# Shaping a minibinder against a bacterial alkylphosphonate utilization protein

The surface this binder covers on a bacterial alkylphosphonate utilization protein combines lysine-rich loops, strands bearing leucine and valine, and a few acidic side chains. The 84-residue minibinder lays a long loop across it, with further contacts from two helices.

Target sequence: MTEITRDSNGTQLNDGDSVTLIKDLKVKGTSVTLKRGTMCKNIRLTEDTDLIECNVEKVKGLVLRTEFLKKA

Starting binder: SNFNAFPKGPVVPSKELFVPYLEEVLREAERRGYLLYQYYMDAREDAEIFLRLSDDEEKKRRARELMRRIERIFRRNPDKRENQ

A model of the two together, with the target as the first chain:
Amino acid sequence: MTEITRDSNGTQLNDGDSVTLIKDLKVKGTSVTLKRGTMCKNIRLTEDTDLIECNVEKVKGLVLRTEFLKKA
Amino acid sequence: SNFNAFPKGPVVPSKELFVPYLEEVLREAERRGYLLYQYYMDAREDAEIFLRLSDDEEKKRRARELMRRIERIFRRNPDKRENQ
Repeated sequence: MTEITRDSNGTQLNDGDSVTLIKDLKVKGTSVTLKRGTMCKNIRLTEDTDLIECNVEKVKGLVLRTEFLKKA
Repeated sequence: SNFNAFPKGPVVPSKELFVPYLEEVLREAERRGYLLYQYYMDAREDAEIFLRLSDDEEKKRRARELMRRIERIFRRNPDKRENQ
């Protein structure tokens, strides 16, 4: 039985969905800040329903908390 | 990288960049002789996530090694900006 991964509004997320950031997020190990409203396409769910993975621009393998996301 | 400038909002990890990030944290901690509590806790929290989610065993071994070295410096001077 798999729990449901949901965005910050409670909307279900699935592999391949697009999401937008609801706040600025700084990427560890870089000077890059992903601005609120940035689109993250083709997300991948993880075993943790609080976390998804995606690539954004040239930053690969980002691990994002769903509380910072809104389904596009 | 500016470890002392903490922007508003959360800091997020990247599975691709996490080991280089820890290497940078260790280098800065070695240069200073200490590591601020916030930097240590941020690194430790995300290391736990990385170790859980990564399928790259070599990167996981490296991350564990780096975290042990970082923790050792932190424990030496947990509340200080400089060595005594």

All structures and binding effects here are inferred by computation, not observed. Each mutant is built on the best design so far, the incumbent, and compared with it. A substitution is carried forward only when it ranks better.

## Aspartate 42 to glutamate

Q: In the binder's second helix, Asp42 hydrogen-bonds through its backbone to target Lys28. What does the longer glutamate do?

A: It ranks worse, and the mutant cannot be placed reliably on the target. A backbone bond should survive this substitution, so the contacts leave the result unexplained.

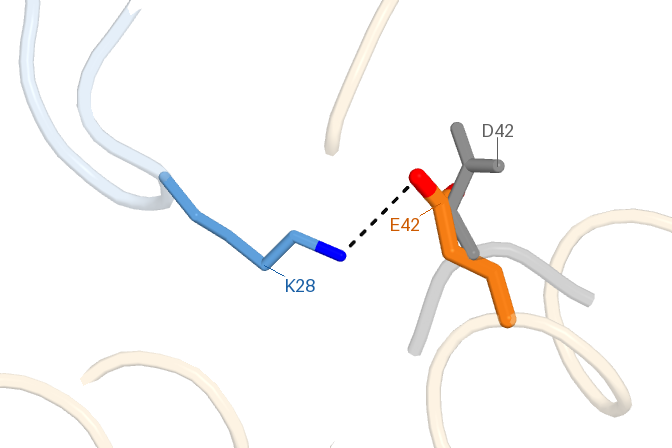
Binder aspartate 42 (gray) to glutamate (orange), with target Lys28 in blue. Each close-up shows one of several predicted models, with close polar atoms joined by dashes; the discussion ignores those that don't recur across predictions.

## Leucine 17 to proline

Q: Leu17, in the binder's loop, only grazes target Lys28 and Thr30. How does proline fare?

A: Proline is predicted to weaken binding, and the binder's position becomes uncertain. With so little contact to lose, the likely cost is proline's restriction of the backbone.

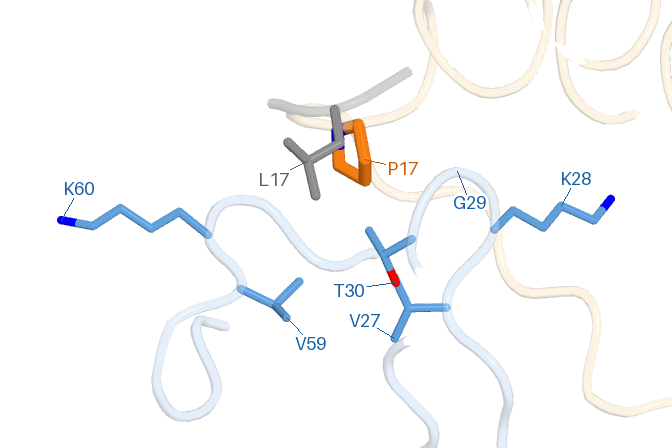
Binder leucine 17 to proline, near target Lys28, Gly29, Thr30 and Val59.

## Glutamate 16 to tryptophan

Q: Binder loop residue Glu16 rests against target Lys60. What happens with tryptophan there?

A: The substitution is computed to be unfavorable, with no dependable bound arrangement. A flexible acid probably suits the positive lysine better than a bulky, neutral ring does.

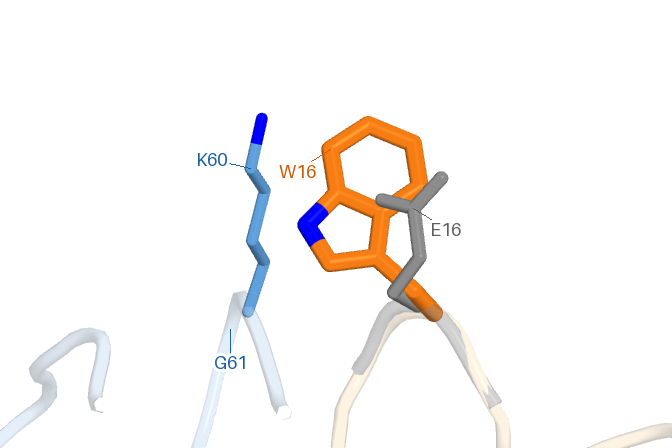
Binder glutamate 16 to tryptophan, beside target Lys60 and Gly61.

## Valine 11 to aspartate

Q: Val11 of the binder's loop touches target Lys26 and Lys28. What does aspartate change?

A: The ranking hardly moves, so valine stays. Asp11 touches the same lysines without forming a salt bridge, and any attraction may be offset by the cost of shedding water.

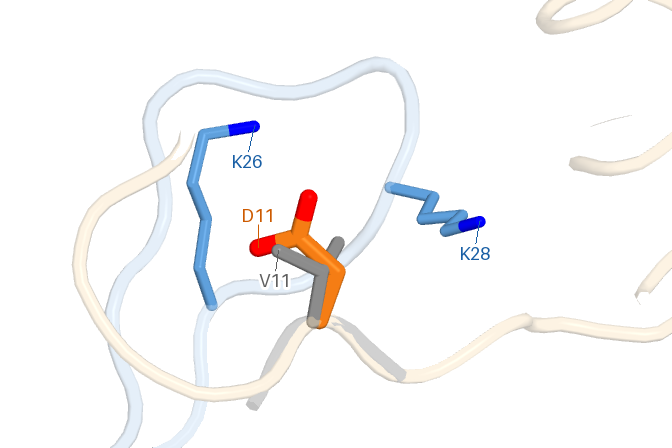
Binder valine 11 to aspartate, with target Lys26 and Lys28.

## Valine 12 to aspartate

Q: Binder loop residue Val12 nestles against target Leu25, Val27 and Leu64, while its backbone hydrogen-bonds to those of Lys26 and Lys28. How does aspartate compare?

A: It ranks far worse, and no trustworthy complex emerges. Burying a charge among hydrophobic side chains is the probable penalty.

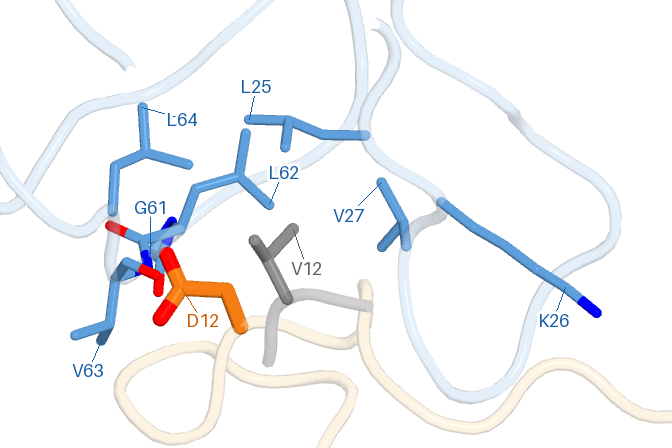
Binder valine 12 to aspartate, overlaid on the earlier design's pose, among target Leu25, Val27 and Leu64.

## Serine 14 to glutamate

Q: Further along the binder's loop, Ser14 hydrogen-bonds to the backbone of target Lys60. What follows from substituting glutamate?

A: Predicted binding weakens greatly, leaving the binder's placement unresolved. Glutamate cannot donate a hydrogen bond as serine does, and it may be too large for this spot.

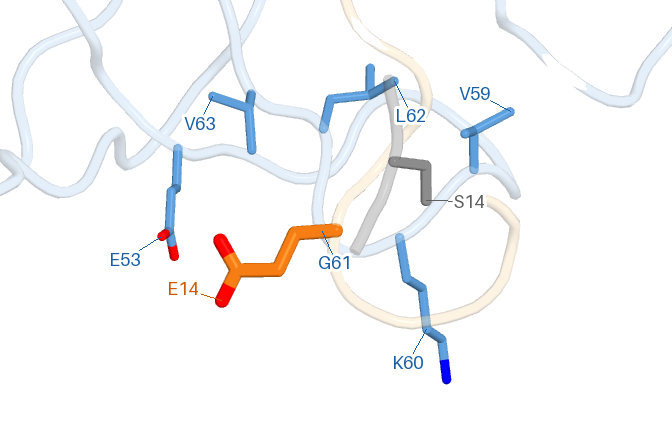
Binder serine 14 to glutamate, overlaid on the earlier design's pose, near target Glu53, Lys60 and Leu62.

## Aspartate 46 to tyrosine

Q: Asp46, in the binder's second helix, lies against target Lys28 and forms a salt bridge with it. What is tyrosine's effect?

A: Tyrosine is computed to be unfavorable, and the bound geometry is uncertain. Losing the charge that pairs with the lysine is the simplest explanation.

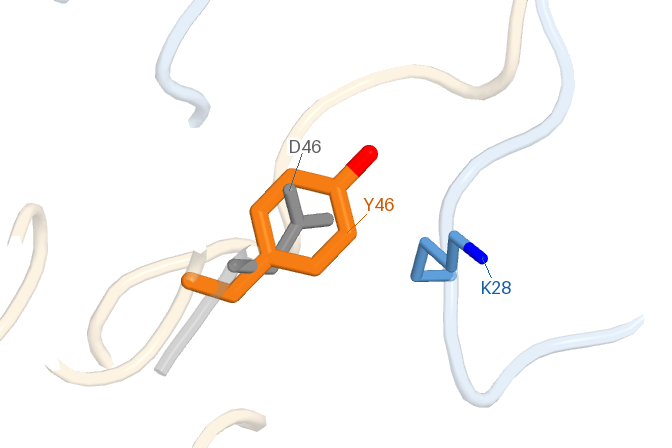
Binder aspartate 46 to tyrosine, beside target Lys28.

## Arginine 52 to lysine

Q: On the same helix, binder Arg52 forms a salt bridge with target Asp48. How does lysine do?

A: This mutant ranks about level, and arginine remains. Lys52 keeps the bridge and touches target Glu47, while binder Leu17 settles against target Thr30. Either positive side chain seems sufficient.

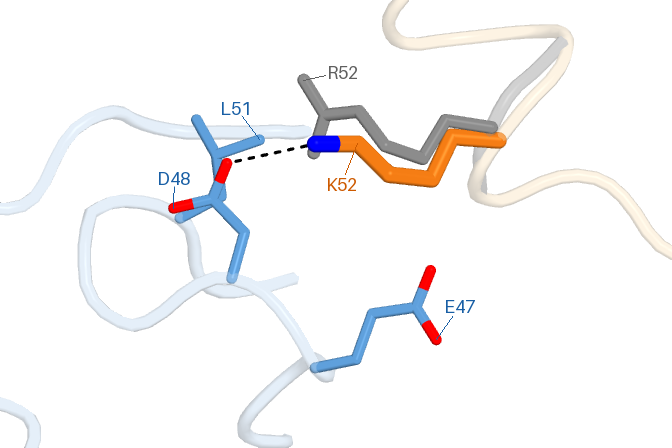
Binder arginine 52 to lysine, with target Glu47, Asp48 and Leu51.

## Valine 12 to glycine

Q: Binder Val12 meets target Leu25, Val27 and Leu64 with its side chain. What if glycine removes it?

A: The mutant ranks worse and has no reliable position on the target. In this incumbent, the loop may depend on valine's packing or stiffness to stay seated.

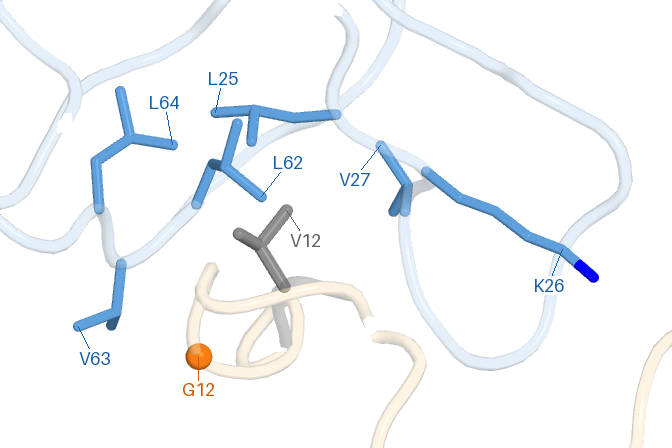
Binder valine 12 to glycine, among target Leu25, Val27 and Leu64.

## Asparagine 2 to threonine

Q: Asn2, near the binder's amino terminus, has no lasting contact with the target. Does threonine make a difference?

A: The substitution is computed to be about neutral and is not kept. Thr2 finds no steady partner either. A salt bridge from binder Glu45 to target Arg65 disappears, suggesting that it contributes little.

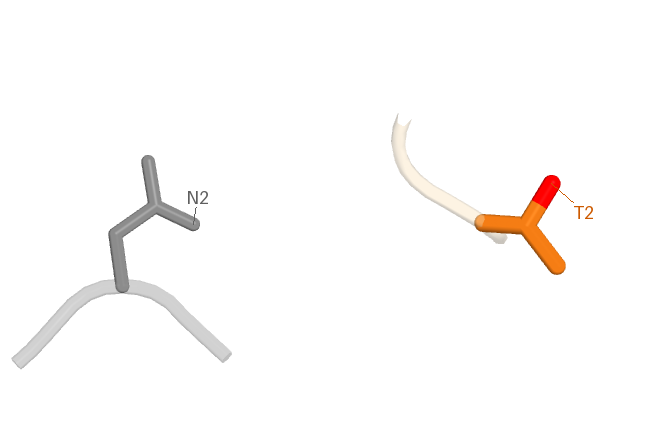
Binder asparagine 2 to threonine, with the old binder overlaid on the new pose and no target residue close enough to draw.

## Leucine 17 to histidine

Q: Binder Leu17 sits at the very edge of contact with target Lys28 and Thr30. What does histidine do there?

A: It is predicted to strengthen binding greatly, and this mutant becomes the incumbent. His17 lies against target Gly29 and Thr30, where a flat ring plausibly fits better than branched leucine.

The loop's other contacts shift too. Binder Val12 reaches target Phe68, and binder Glu16 takes over from Ser14 in bonding to the backbone of target Lys60. Binder Lys15 loses its packing against target Glu53 and Val63.

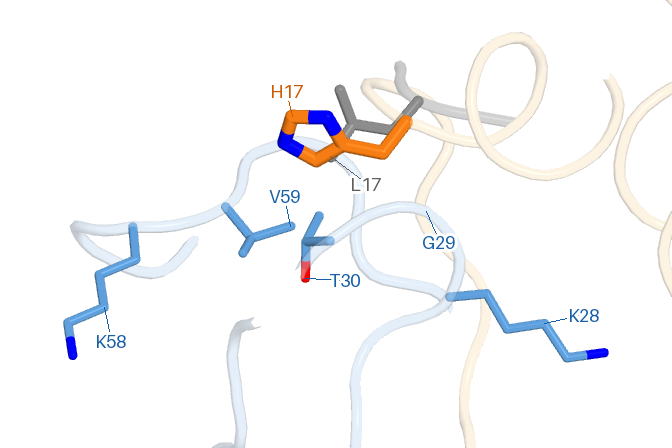
Binder leucine 17 to histidine, near target Gly29, Thr30 and Val59.

## Leucine 53 to arginine

Q: Leu53, in the binder's second helix, contacts target Thr46, Glu53 and Val63. How does arginine fare?

A: Arginine is computed to be strongly unfavorable, with no well-defined complex. Despite the nearby acid, the site probably needs compact hydrophobic packing.

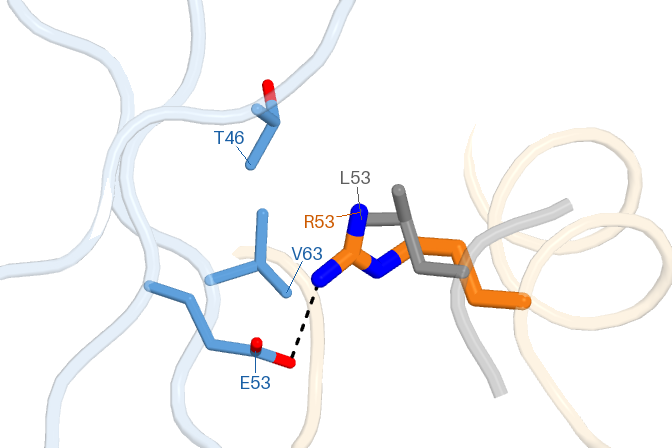
Binder leucine 53 to arginine, with target Thr46, Glu53 and Val63.

## Histidine 17 to phenylalanine

Q: Binder His17 leans on target Gly29 and Thr30. What happens when phenylalanine replaces it?

A: Predicted binding is essentially unchanged, so histidine stays. Phe17 keeps those contacts and adds target Val59. The shared flat ring seems to matter more than histidine's polarity.

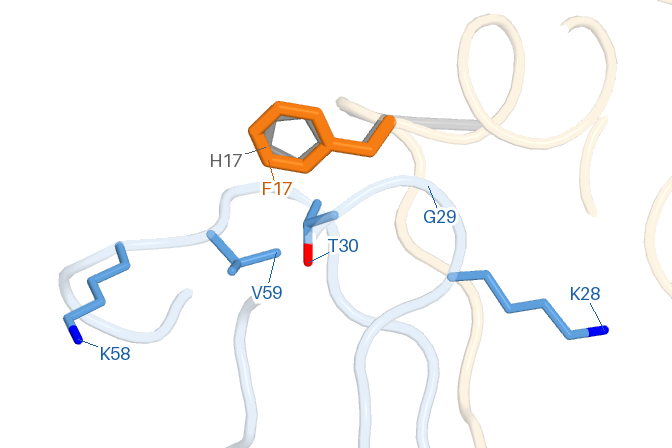
Binder histidine 17 to phenylalanine, near target Gly29, Thr30 and Val59.

## Proline 13 to phenylalanine

Q: Binder loop residue Pro13 shares a backbone hydrogen bond with target Val63. How does phenylalanine compare?

A: It ranks better and is carried forward. Phe13 retains the bond and adds packing against target Lys28 and Val63, a likely source of the gain. Binder Val12 trades target Phe68 for Leu62, and binder Pro10 loses touch with target Leu25.

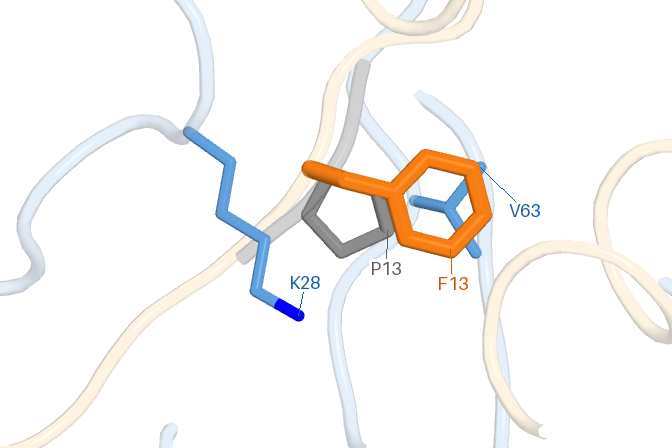
Binder proline 13 to phenylalanine, with target Lys28 and Val63.

## Valine 11 to serine

Q: In this incumbent, binder Val11 touches target Lys28. What is serine's effect?

A: Serine is computed to be favorable, giving a new incumbent. Ser11 contacts target Lys26 as well as Lys28. Binder Phe3 gains backbone hydrogen bonds to target Gly29 and Thr30, and binder Asn4 meets target Lys26. A small, neutral side chain may let the binder's amino terminus settle onto the target.

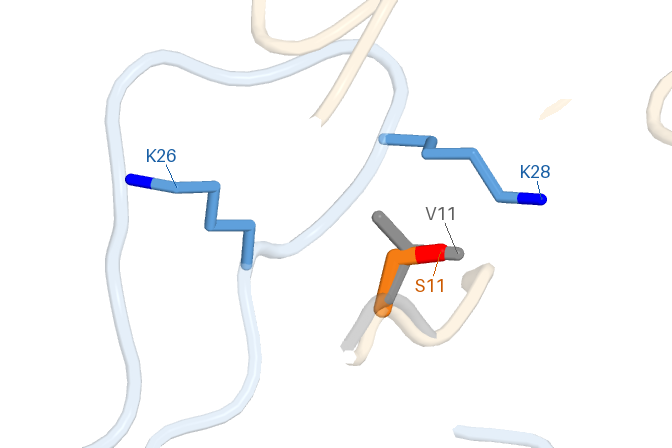
Binder valine 11 to serine, with target Lys26 and Lys28.

## Valine 12 to glycine, beside serine 11

Q: Binder Val12 now contacts target Val27, Leu62 and Leu64, with backbone bonds to Lys26 and Lys28. What does glycine do in this setting?

A: The mutant ranks about the same, and valine is retained. Gly12 loses the packing but keeps the backbone bonds. Since this substitution ranks worse in the starting design, the contacts acquired since may now hold the loop in place.

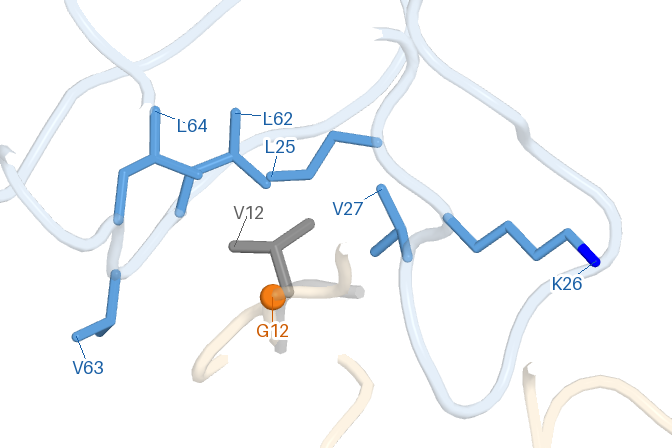
Binder valine 12 to glycine, among target Val27, Leu62 and Leu64.

## Phenylalanine 13 to methionine

Q: Binder Phe13 engages target Val63 through packing and a backbone hydrogen bond. How does methionine do?

A: Little changes in predicted binding, and phenylalanine stays. Met13 preserves these interactions, while binder Lys15 gains packing against target Gly61. A sizeable hydrophobic side chain appears to be enough, aromatic or not.

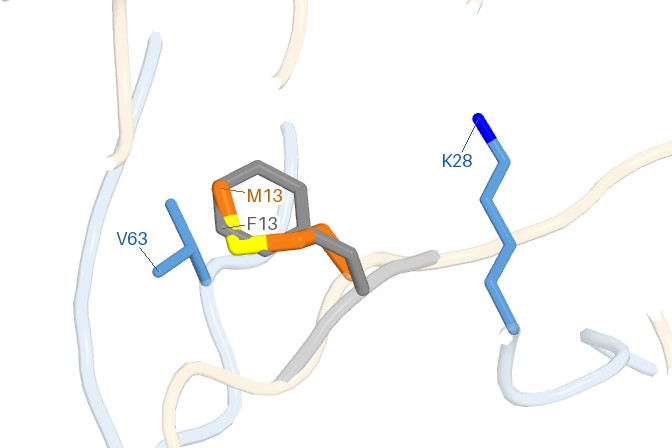
Binder phenylalanine 13 to methionine, with target Lys28 and Val63.

## Isoleucine 49 to leucine

Q: Ile49, in the binder's second helix, sits against target Leu51. What does leucine change?

A: The designs rank roughly level, so isoleucine remains. Leu49 keeps the contact, and binder Val12 trades target Leu62 for Phe68. The side chain's exact branching seems unimportant here.

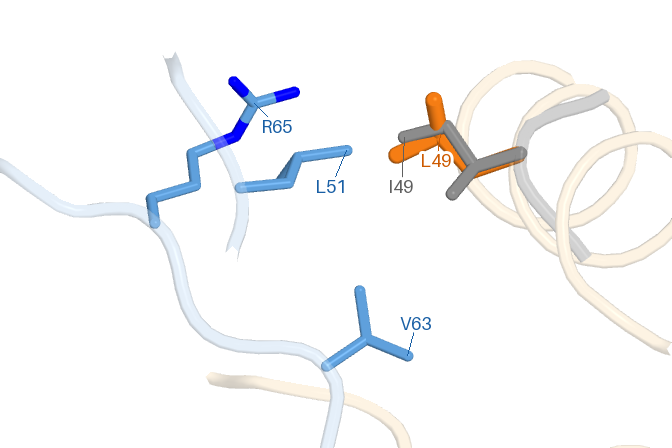
Binder isoleucine 49 to leucine, near target Leu51, Val63 and Arg65.

## The final design: serine 11, phenylalanine 13 and histidine 17

The best design combines leucine 17 to histidine, proline 13 to phenylalanine and valine 11 to serine. It ranks far better than the start, and its interface is predicted with confidence.

Final binder: SNFNAFPKGPSVFSKEHFVPYLEEVLREAERRGYLLYQYYMDAREDAEIFLRLSDDEEKKRRARELMRRIERIFRRNPDKRENQ

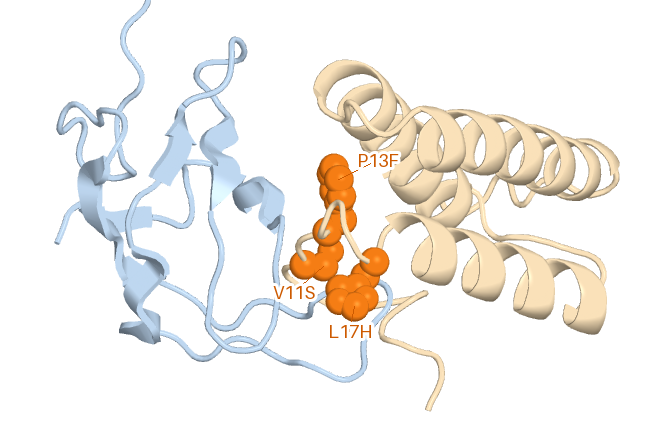
The whole final complex, with the target pale blue, the binder pale orange and the side chains that differ from the start as orange spheres.

## What this target wants from a binder

The predictions favor a loop that pairs with the target's backbone: binder positions 10 and 12 with target Lys26 and Lys28, positions 13 and 15 with target Val63 and Gly61, and position 3 with target Gly29 and Thr30.

On that binder loop, they favor a flat ring at 17, a sizeable hydrophobic residue at 13, serine at 11 and 14, and glutamate over tryptophan at 16. Valine is the safer choice at 12, with glycine tolerated in the improved design.

On the binder's second helix, the preferred pattern is an acid at 46 for target Lys28, a positive charge at 52 for target Asp48, and aliphatic side chains at 49 and 53 for target Leu51 and Val63.

The largest predicted penalties come from putting aspartate at binder position 12, glutamate at 14 or arginine at 53, even though the target offers opposite charges nearby. Proline at 17, tyrosine at 46 and glutamate at 42 are also computed to be unfavorable.